# Shaping a nanobody against a C-type lectin domain

Target, a C-type lectin domain-containing protein from Sinocyclocheilus: VEFLSLSLCRKVELMVTDNCMSLMCVAFSQLRVSNKYVFVPEKVNWRDAQTYCRQHYTDIATVNNQQDNDNVLKTLANENGWIGLYRTSGTTPLIWSDGSKFTYADWEPGQPSNNNNIQWCVNIYEKHWNDQECYFKFPFVCHLELKVQFTQK

Starting nanobody: QVQLVESGGGSVQAGGSLRLSCAASGVTSDDYAMGWFRQAPGKQREFVAAITGGGGYTYYADSVKGRFTITRDNAKNTMYLQMDSLKPEDTAVYYCNAKNIDDPYRRNDYWGQGTQVTVSS

Computed backbone of the complex, before any changes:
């Protein structure tokens, strides 16, 4: 199938010789929004990182599942860095900058600590998530929302 | 060497105002985030407000948002906390804090000696 969109399309492609409508429905529903992560080595506070990512990419990185986390860790290549999880006050829940539902986490044991109710931002430190004061400077990870263009294939 | 000196504490009736000052030496405004913490008797020290140099971002605890305003005068290397609509629960020792924002892992926090704020009913 010329518009094959990843492993699901390959499985449906085997069915396409029998039922193209099933492939088209699956491929149609497989208009994928995928994230590509970009490491930015400049150390800045979390808000400036968010601003940079929104200006140059989609947003500061969202991590929705283990695959995303593995990809972010690979992008970081053992560096530490800000990701897009934050809270708006010391008592509000953590939320993703891009509005994604917060369901997955890879916390360092004992985290998040929210020490003194001032650790409102989240970075990856030594491969696990840790909350930190938003004004500290770290490198950071942006994400770029990539769309697979079915109509062009 | 970093030194932080608080001033402006005192006693006030509920609903009143005070302005705290923190004069800093040995820091530059661009290298440090500055803030206020407070500790009431028998309680843990808690965050009140913080301000960065450079981008000018401010952060407030929920309990003080809308009543307290943090500002920074870079020419005087002094940070201020304007405290309006004071409540008895604001009674505490208020500490000025500076953190080096370029070196978060060394945890080189600098603290003033504190200034007492007492709010009477």
């Amino acid at each position: 199938v010329e518009f094959l969109s990843l492993s699901l399309c390959r499985k449906v492609e085997l069915m396409v010789t029998d039922n193209c409508m099933s492939l088209m429905c699956v491929a149609f529903s497989q208009l994928r929004v995928s994230n590509k992560y970009v490491f930015v080595p400049e150390k800045v506070n979390w808000r400036d990182a968010q601003t940079y990512c929104r200006q140059h990419y989609t947003d500061i990185a969202t991590v929705n599942n283990q695959q995303d986390n593995d990809n972010v860790l690979k992008t970081l290549a053992n560096e530490n860095g800000w990701i897009g999880l934050y809270r708006t006050s010391g008592t509000t829940p953590l939320i993703w900058s891009d509005g994604s539902k917060f369901t997955y986490a890879d916390w360092e044991p004992g985290q998040p600590s929210n020490n003194n109710n001032i650790q409102w931002c989240v970075n990856i430190y030594e491969k696990h998530w840790n909350d930190q004061e938003c004004y500290f400077k770290f490198p950071f990870v942006c994400h770029l929302e990539l769309k697979v263009q079915f109509t062009q294939k | 060497q970093v030194q932080l000196v608080e001033s402006g504490g005192g006693s006030v009736q509920a609903g009143g105002s005070l302005r705290l000052s923190c004069a800093a030496s040995g820091v530059t405004s661009d290298d440090y985030a500055m803030g206020w913490f407070r500790q009431a008797p028998g309680k843990q020290r808690e965050f009140v407000a913080a301000i960065t140099g450079g981008g000018g971002y401010t952060y407030y605890a929920d309990s003080v948002k809308g009543r307290f305003t943090i500002t920074r005068d870079n020419a005087k290397n002094t940070m201020y906390l304007q405290m309006d609509s004071l409540k008895p629960e604001d009674t505490a020792v208020y500490y000025c804090n500076a953190k080096n924002i370029d070196d978060p892992y060394r945890r080189n926090d600098y603290w003033g000696q504190g200034t007492q704020v007492t709010v009477s009913s």

The site centers on a target loop running from Glu133 to Phe138, which faces the nanobody's CDR3 and part of CDR2. CDR2 also reaches target Trp120 and a helix bearing Arg47 and Asp48, while the framework meets neighboring loops. Residues are numbered sequentially along each chain, without an antibody numbering scheme.

All structures and binding effects described here are computed, not measured. Each design is compared with its parent, the best design so far.

## Y57L/P104W

Binder Tyr57, in CDR2, lies against target Asn45, Arg47 and Asp48, hydrogen-bonding to the last. Pro104, in CDR3, rests on target Phe136 and Phe138. Replacing both gives a poorer predicted binder. Trp104 adds contact with target Tyr125, but Leu57 only grazes the site and cannot form the hydrogen bond, a plausible cost. The starting sequence remains the parent.

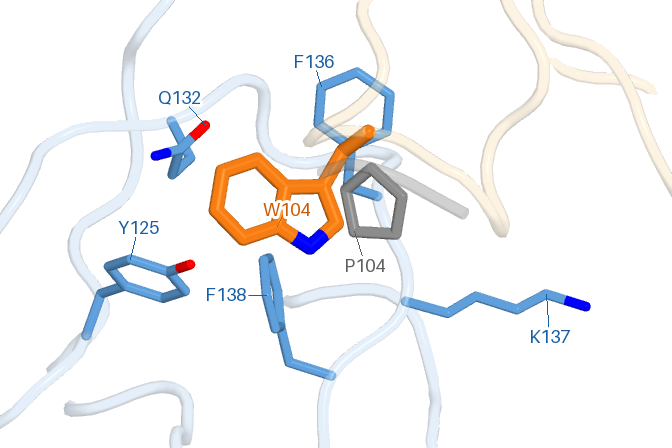
P104W beside target Tyr125, Phe136 and Phe138, with the old side chain gray, the new one orange and target residues blue. Throughout, dashed lines are the polar contacts of just the one model drawn; some don't hold up in repeat predictions, and the text doesn't count them.

## Y57L/Y105R

The same leucine is paired with a replacement of CDR3 Tyr105, which contacts target Tyr125 and Phe138. Predicted affinity is lower, and the parent stays. Leu57 retains only target Arg47, Arg105 brushes Tyr125, and binder Thr52 leaves target Tyr135. Suspicion falls on Y57L, common to both designs, although neither isolates it.

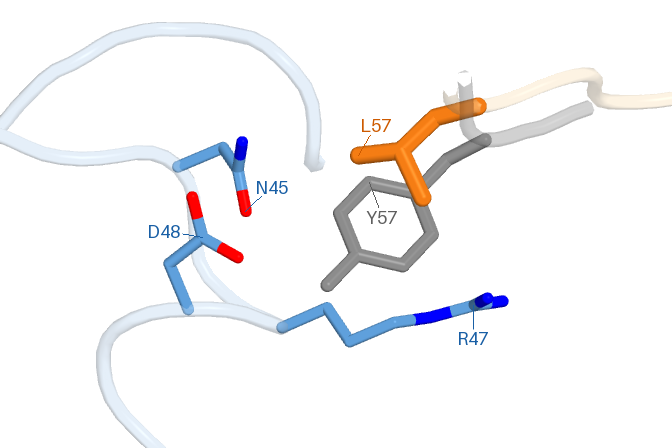
Y57L beside target Asn45, Arg47 and Asp48.

## I101F

In CDR3, Ile101 nestles against target Tyr135, Phe136 and Lys137, with a backbone-to-backbone hydrogen bond to Lys137. With phenylalanine here, predicted affinity falls sharply, so isoleucine stays. The backbone bond survives and binder Ala50 gains contact with Tyr135, but the Phe136 contact disappears, as does the salt bridge from binder Asp102 to Lys137. The ring is probably too bulky to seat properly.

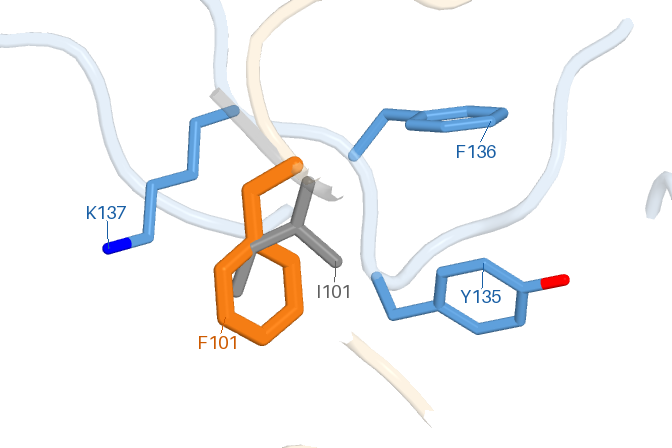
I101F with target Tyr135, Phe136 and Lys137.

## G55K

Gly55, in CDR2, has no lasting contact with the target. The lysine variant is predicted to bind more tightly and becomes the parent. Lys55 reaches target Asp48 and forms a salt bridge, so the gain likely comes from placing a long, positive side chain near an accessible carboxylate.

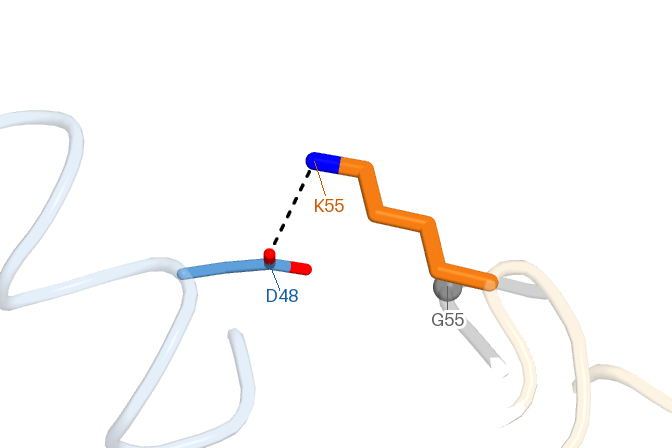
G55K and target Asp48.

## D30Q/Y59L

Asp30, in CDR1, just reaches target Lys137, while CDR2 Tyr59 spans target Trp120, Cys134 and Tyr135. This pair is predicted to be strongly deleterious and is dropped. Gln30 makes no steady contact, Leu59 keeps only Trp120, and binder Tyr57 loses its hold on target Asp48. Leucine may be too small to brace CDR2 as the ring does, though either replacement could contribute.

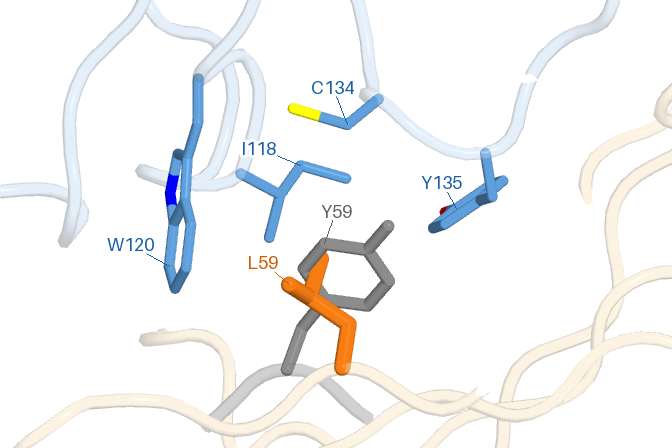
Y59L among target Ile118, Trp120, Cys134 and Tyr135.

## Y59R

Here binder Tyr59 alone changes, at its seat on target Trp120, Cys134 and Tyr135. The design is a far poorer predicted binder and is discarded. It has no reliably modelled pose, so its contacts cannot be read. A flexible, charged chain presumably substitutes badly for a flat ring on this largely nonpolar patch.

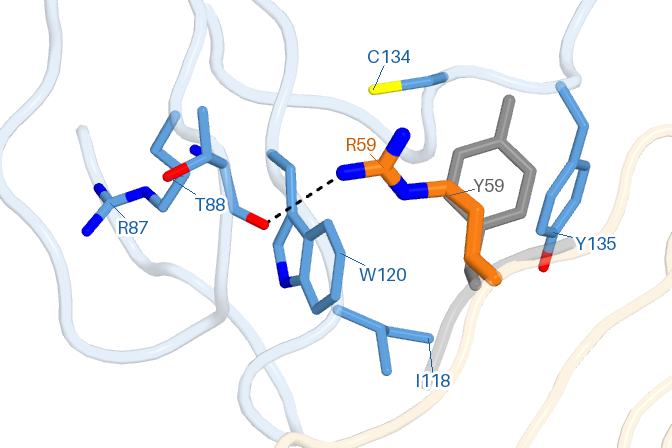
Y59R near target Arg87, Ile118, Trp120, Cys134 and Tyr135.

## D30S/P104G

These replacements remove binder Asp30, at the edge of target Lys137, and Pro104, which covers target Phe136 and Phe138. The design is predicted to bind more weakly, leaving the parent unchanged. Ser30 makes no persistent contact, and Gly104 only skims Phe136. Lost charge, lost packing or a looser CDR3 could be responsible.

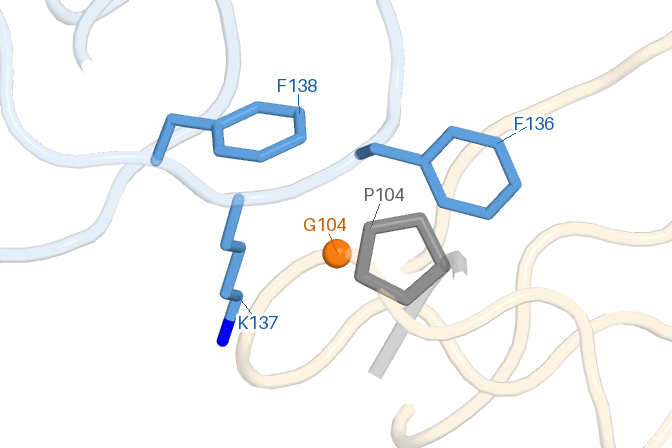
P104G beside target Phe136, Lys137 and Phe138.

## K99R/I101T

In the parent's CDR3, Lys99 lies on target Tyr135 and Phe136, and Ile101 contacts both of these and Lys137. Predicted affinity rises, and both replacements are carried forward. Arg99 keeps the packing, adding a salt bridge to target Glu133 and a hydrogen bond to Tyr135. Thr101 preserves isoleucine's contacts with a smaller branched side chain. The gain could reflect the new polar bonds, an easier fit at 101, or both.

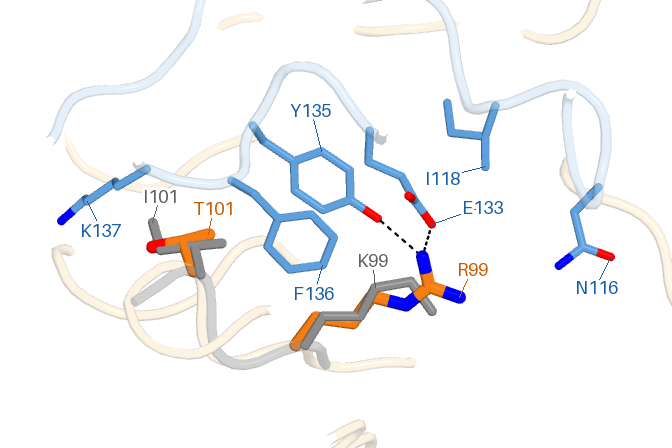
K99R/I101T with target Glu133, Tyr135, Phe136 and Lys137.

## P104G

Binder Pro104, still resting on target Phe136 and Phe138, is now replaced alone. The change is predicted to be neutral and is not adopted. Gly104 has no steady contact, so the proline's packing seems dispensable here. That points to D30S in the earlier pair, although the parent has since changed.

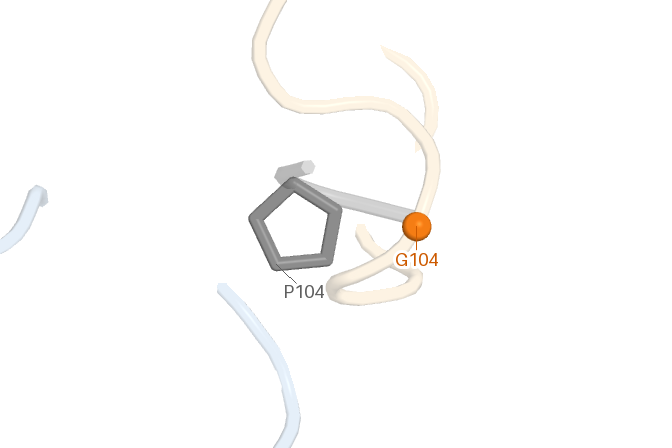
P104G, with the old binder laid onto the new pose and no target residue near enough to draw.

## Y57G/N100Y

Binder Tyr57 contacts target Asn45, Arg47 and Asp48, whereas Asn100, in CDR3, only grazes target Phe136. Predicted affinity is much lower, and the parent stands. Gly57 leaves the helix, and Tyr100 gains nothing. Binder Asp30, Thr101 and Asp102 all lose interactions with target Lys137, which instead pairs with binder Asp31. Both the missing ring and a rearrangement around Lys137 may matter.

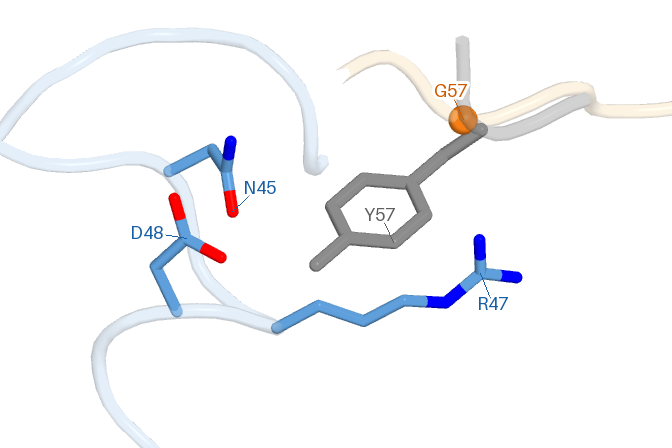
Y57G beside target Asn45, Arg47 and Asp48.

## T52S

Thr52, in CDR2, sits against target Tyr135. Removing its methyl group is predicted to be beneficial, and this design becomes the parent. Ser52 hardly meets Tyr135, while binder Lys55 gains packing against target Asp48. The smaller residue may let CDR2 settle, but the contacts offer no firm explanation.

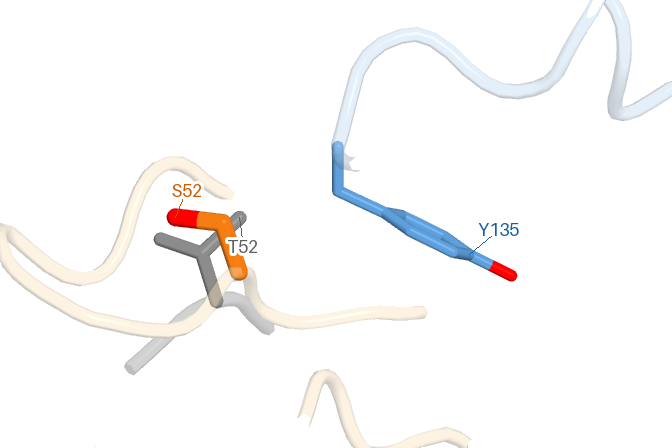
T52S next to target Tyr135.

## R99K/T101V

Binder Arg99 bonds to target Glu133 and Tyr135, and Thr101 lies along target Tyr135 to Lys137. With lysine and valine, predicted affinity is about the same, and the parent is retained. Lys99 keeps its packing but loses both polar bonds, while Val101 matches threonine's contacts. Arginine's bonds thus appear nonessential, hinting that smaller size at 101 contributed to the earlier gain.

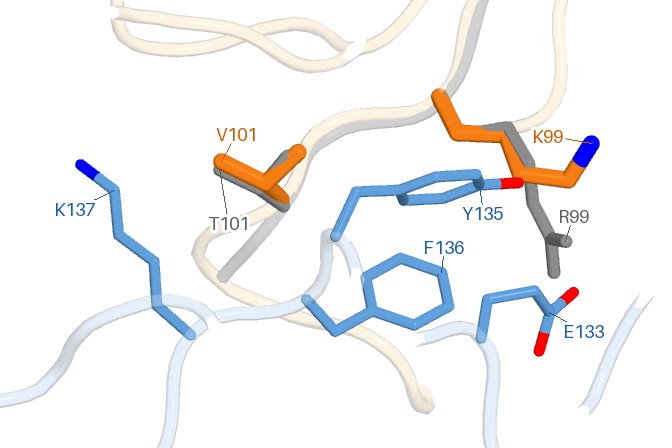
R99K/T101V with target Glu133, Tyr135, Phe136 and Lys137.

## T101S/Y105W

Binder Thr101 touches target Tyr135, Phe136 and Lys137, and Tyr105 now both contacts and hydrogen-bonds to target Tyr125. The pair is predicted to be neutral and is not kept. Ser101 holds only Lys137, backbone bond included, and Trp105 lies on Tyr125 without a hydrogen bond. Either the lost contacts matter little or the two replacements offset each other.

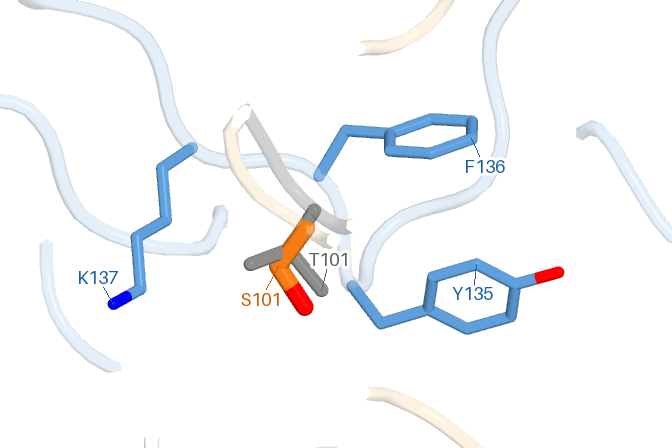
T101S beside target Tyr135, Phe136 and Lys137.

## T101D

Binder Thr101, against the same three target residues, is exchanged for aspartate. Predicted affinity falls, so threonine stays. Asp101 retains those contacts and even adds a salt bridge to target Lys137, though binder Ala50 loses target Tyr135. Stripping water from a carboxylate beside two aromatic rings probably costs more than the bridge returns.

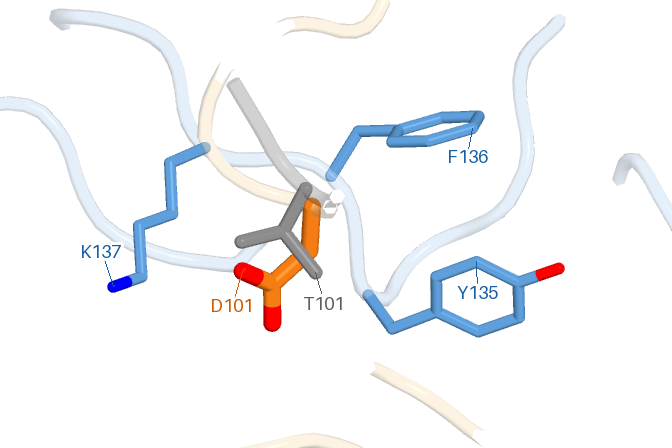
T101D with target Tyr135, Phe136 and Lys137.

## Y105D

Binder Tyr105 meets target Tyr125 through packing and a hydrogen bond. Aspartate leaves predicted affinity essentially unchanged, and the parent is kept. Asp105 makes no lasting contact, suggesting that this end of CDR3 contributes little.

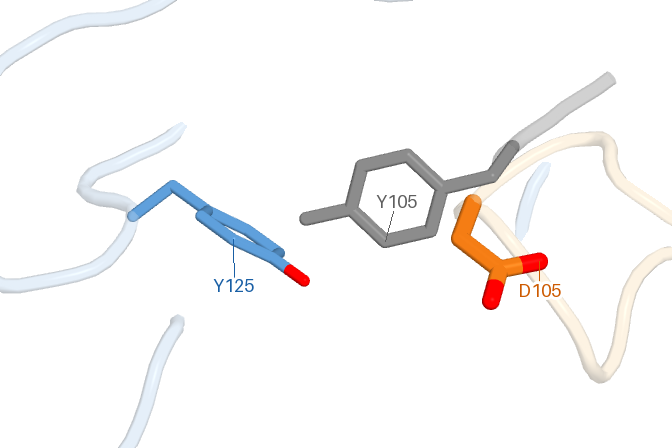
Y105D and target Tyr125.

## What the predictions favor

The best design carries T52S/G55K/K99R/I101T. It is a far better predicted binder than the starting nanobody, with a confidently modelled interface.

Final sequence: QVQLVESGGGSVQAGGSLRLSCAASGVTSDDYAMGWFRQAPGKQREFVAAISGGKGYTYYADSVKGRFTITRDNAKNTMYLQMDSLKPEDTAVYYCNARNTDDPYRRNDYWGQGTQVTVSS

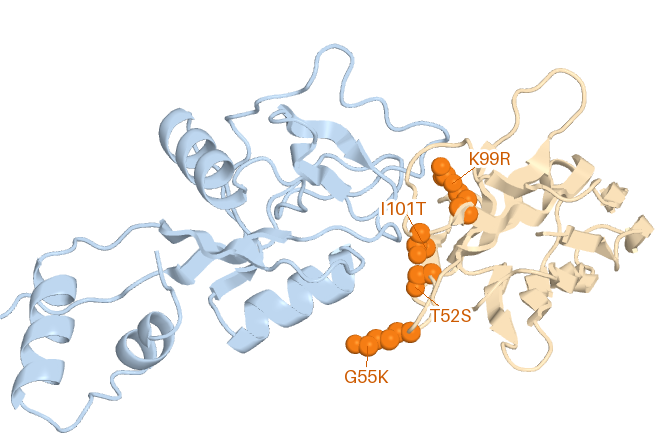
The final complex, with the target pale blue, the binder pale orange and side chains that differ from the start as orange spheres.

In CDR2, the predictions favor tyrosine at 59 against target Trp120 and Cys134, serine over threonine at 52, and lysine at 55 to pair with target Asp48. They also support keeping Tyr57 on that helix, although it is only ever replaced alongside another residue. Framework Phe37, Phe47 and Asp62 contact the target but remain untested.

In CDR3, the favored arrangement is arginine or lysine at 99 over target Tyr135 and Phe136, with a small, uncharged residue at 101 whose backbone bonds to target Lys137. Positions 104 and 105 appear more tolerant, while CDR1 Asp30 is tentatively worth keeping. The clearest things to avoid are a bulky ring or negative charge at 101, and loss of the ring at 59 or, less certainly, at 57.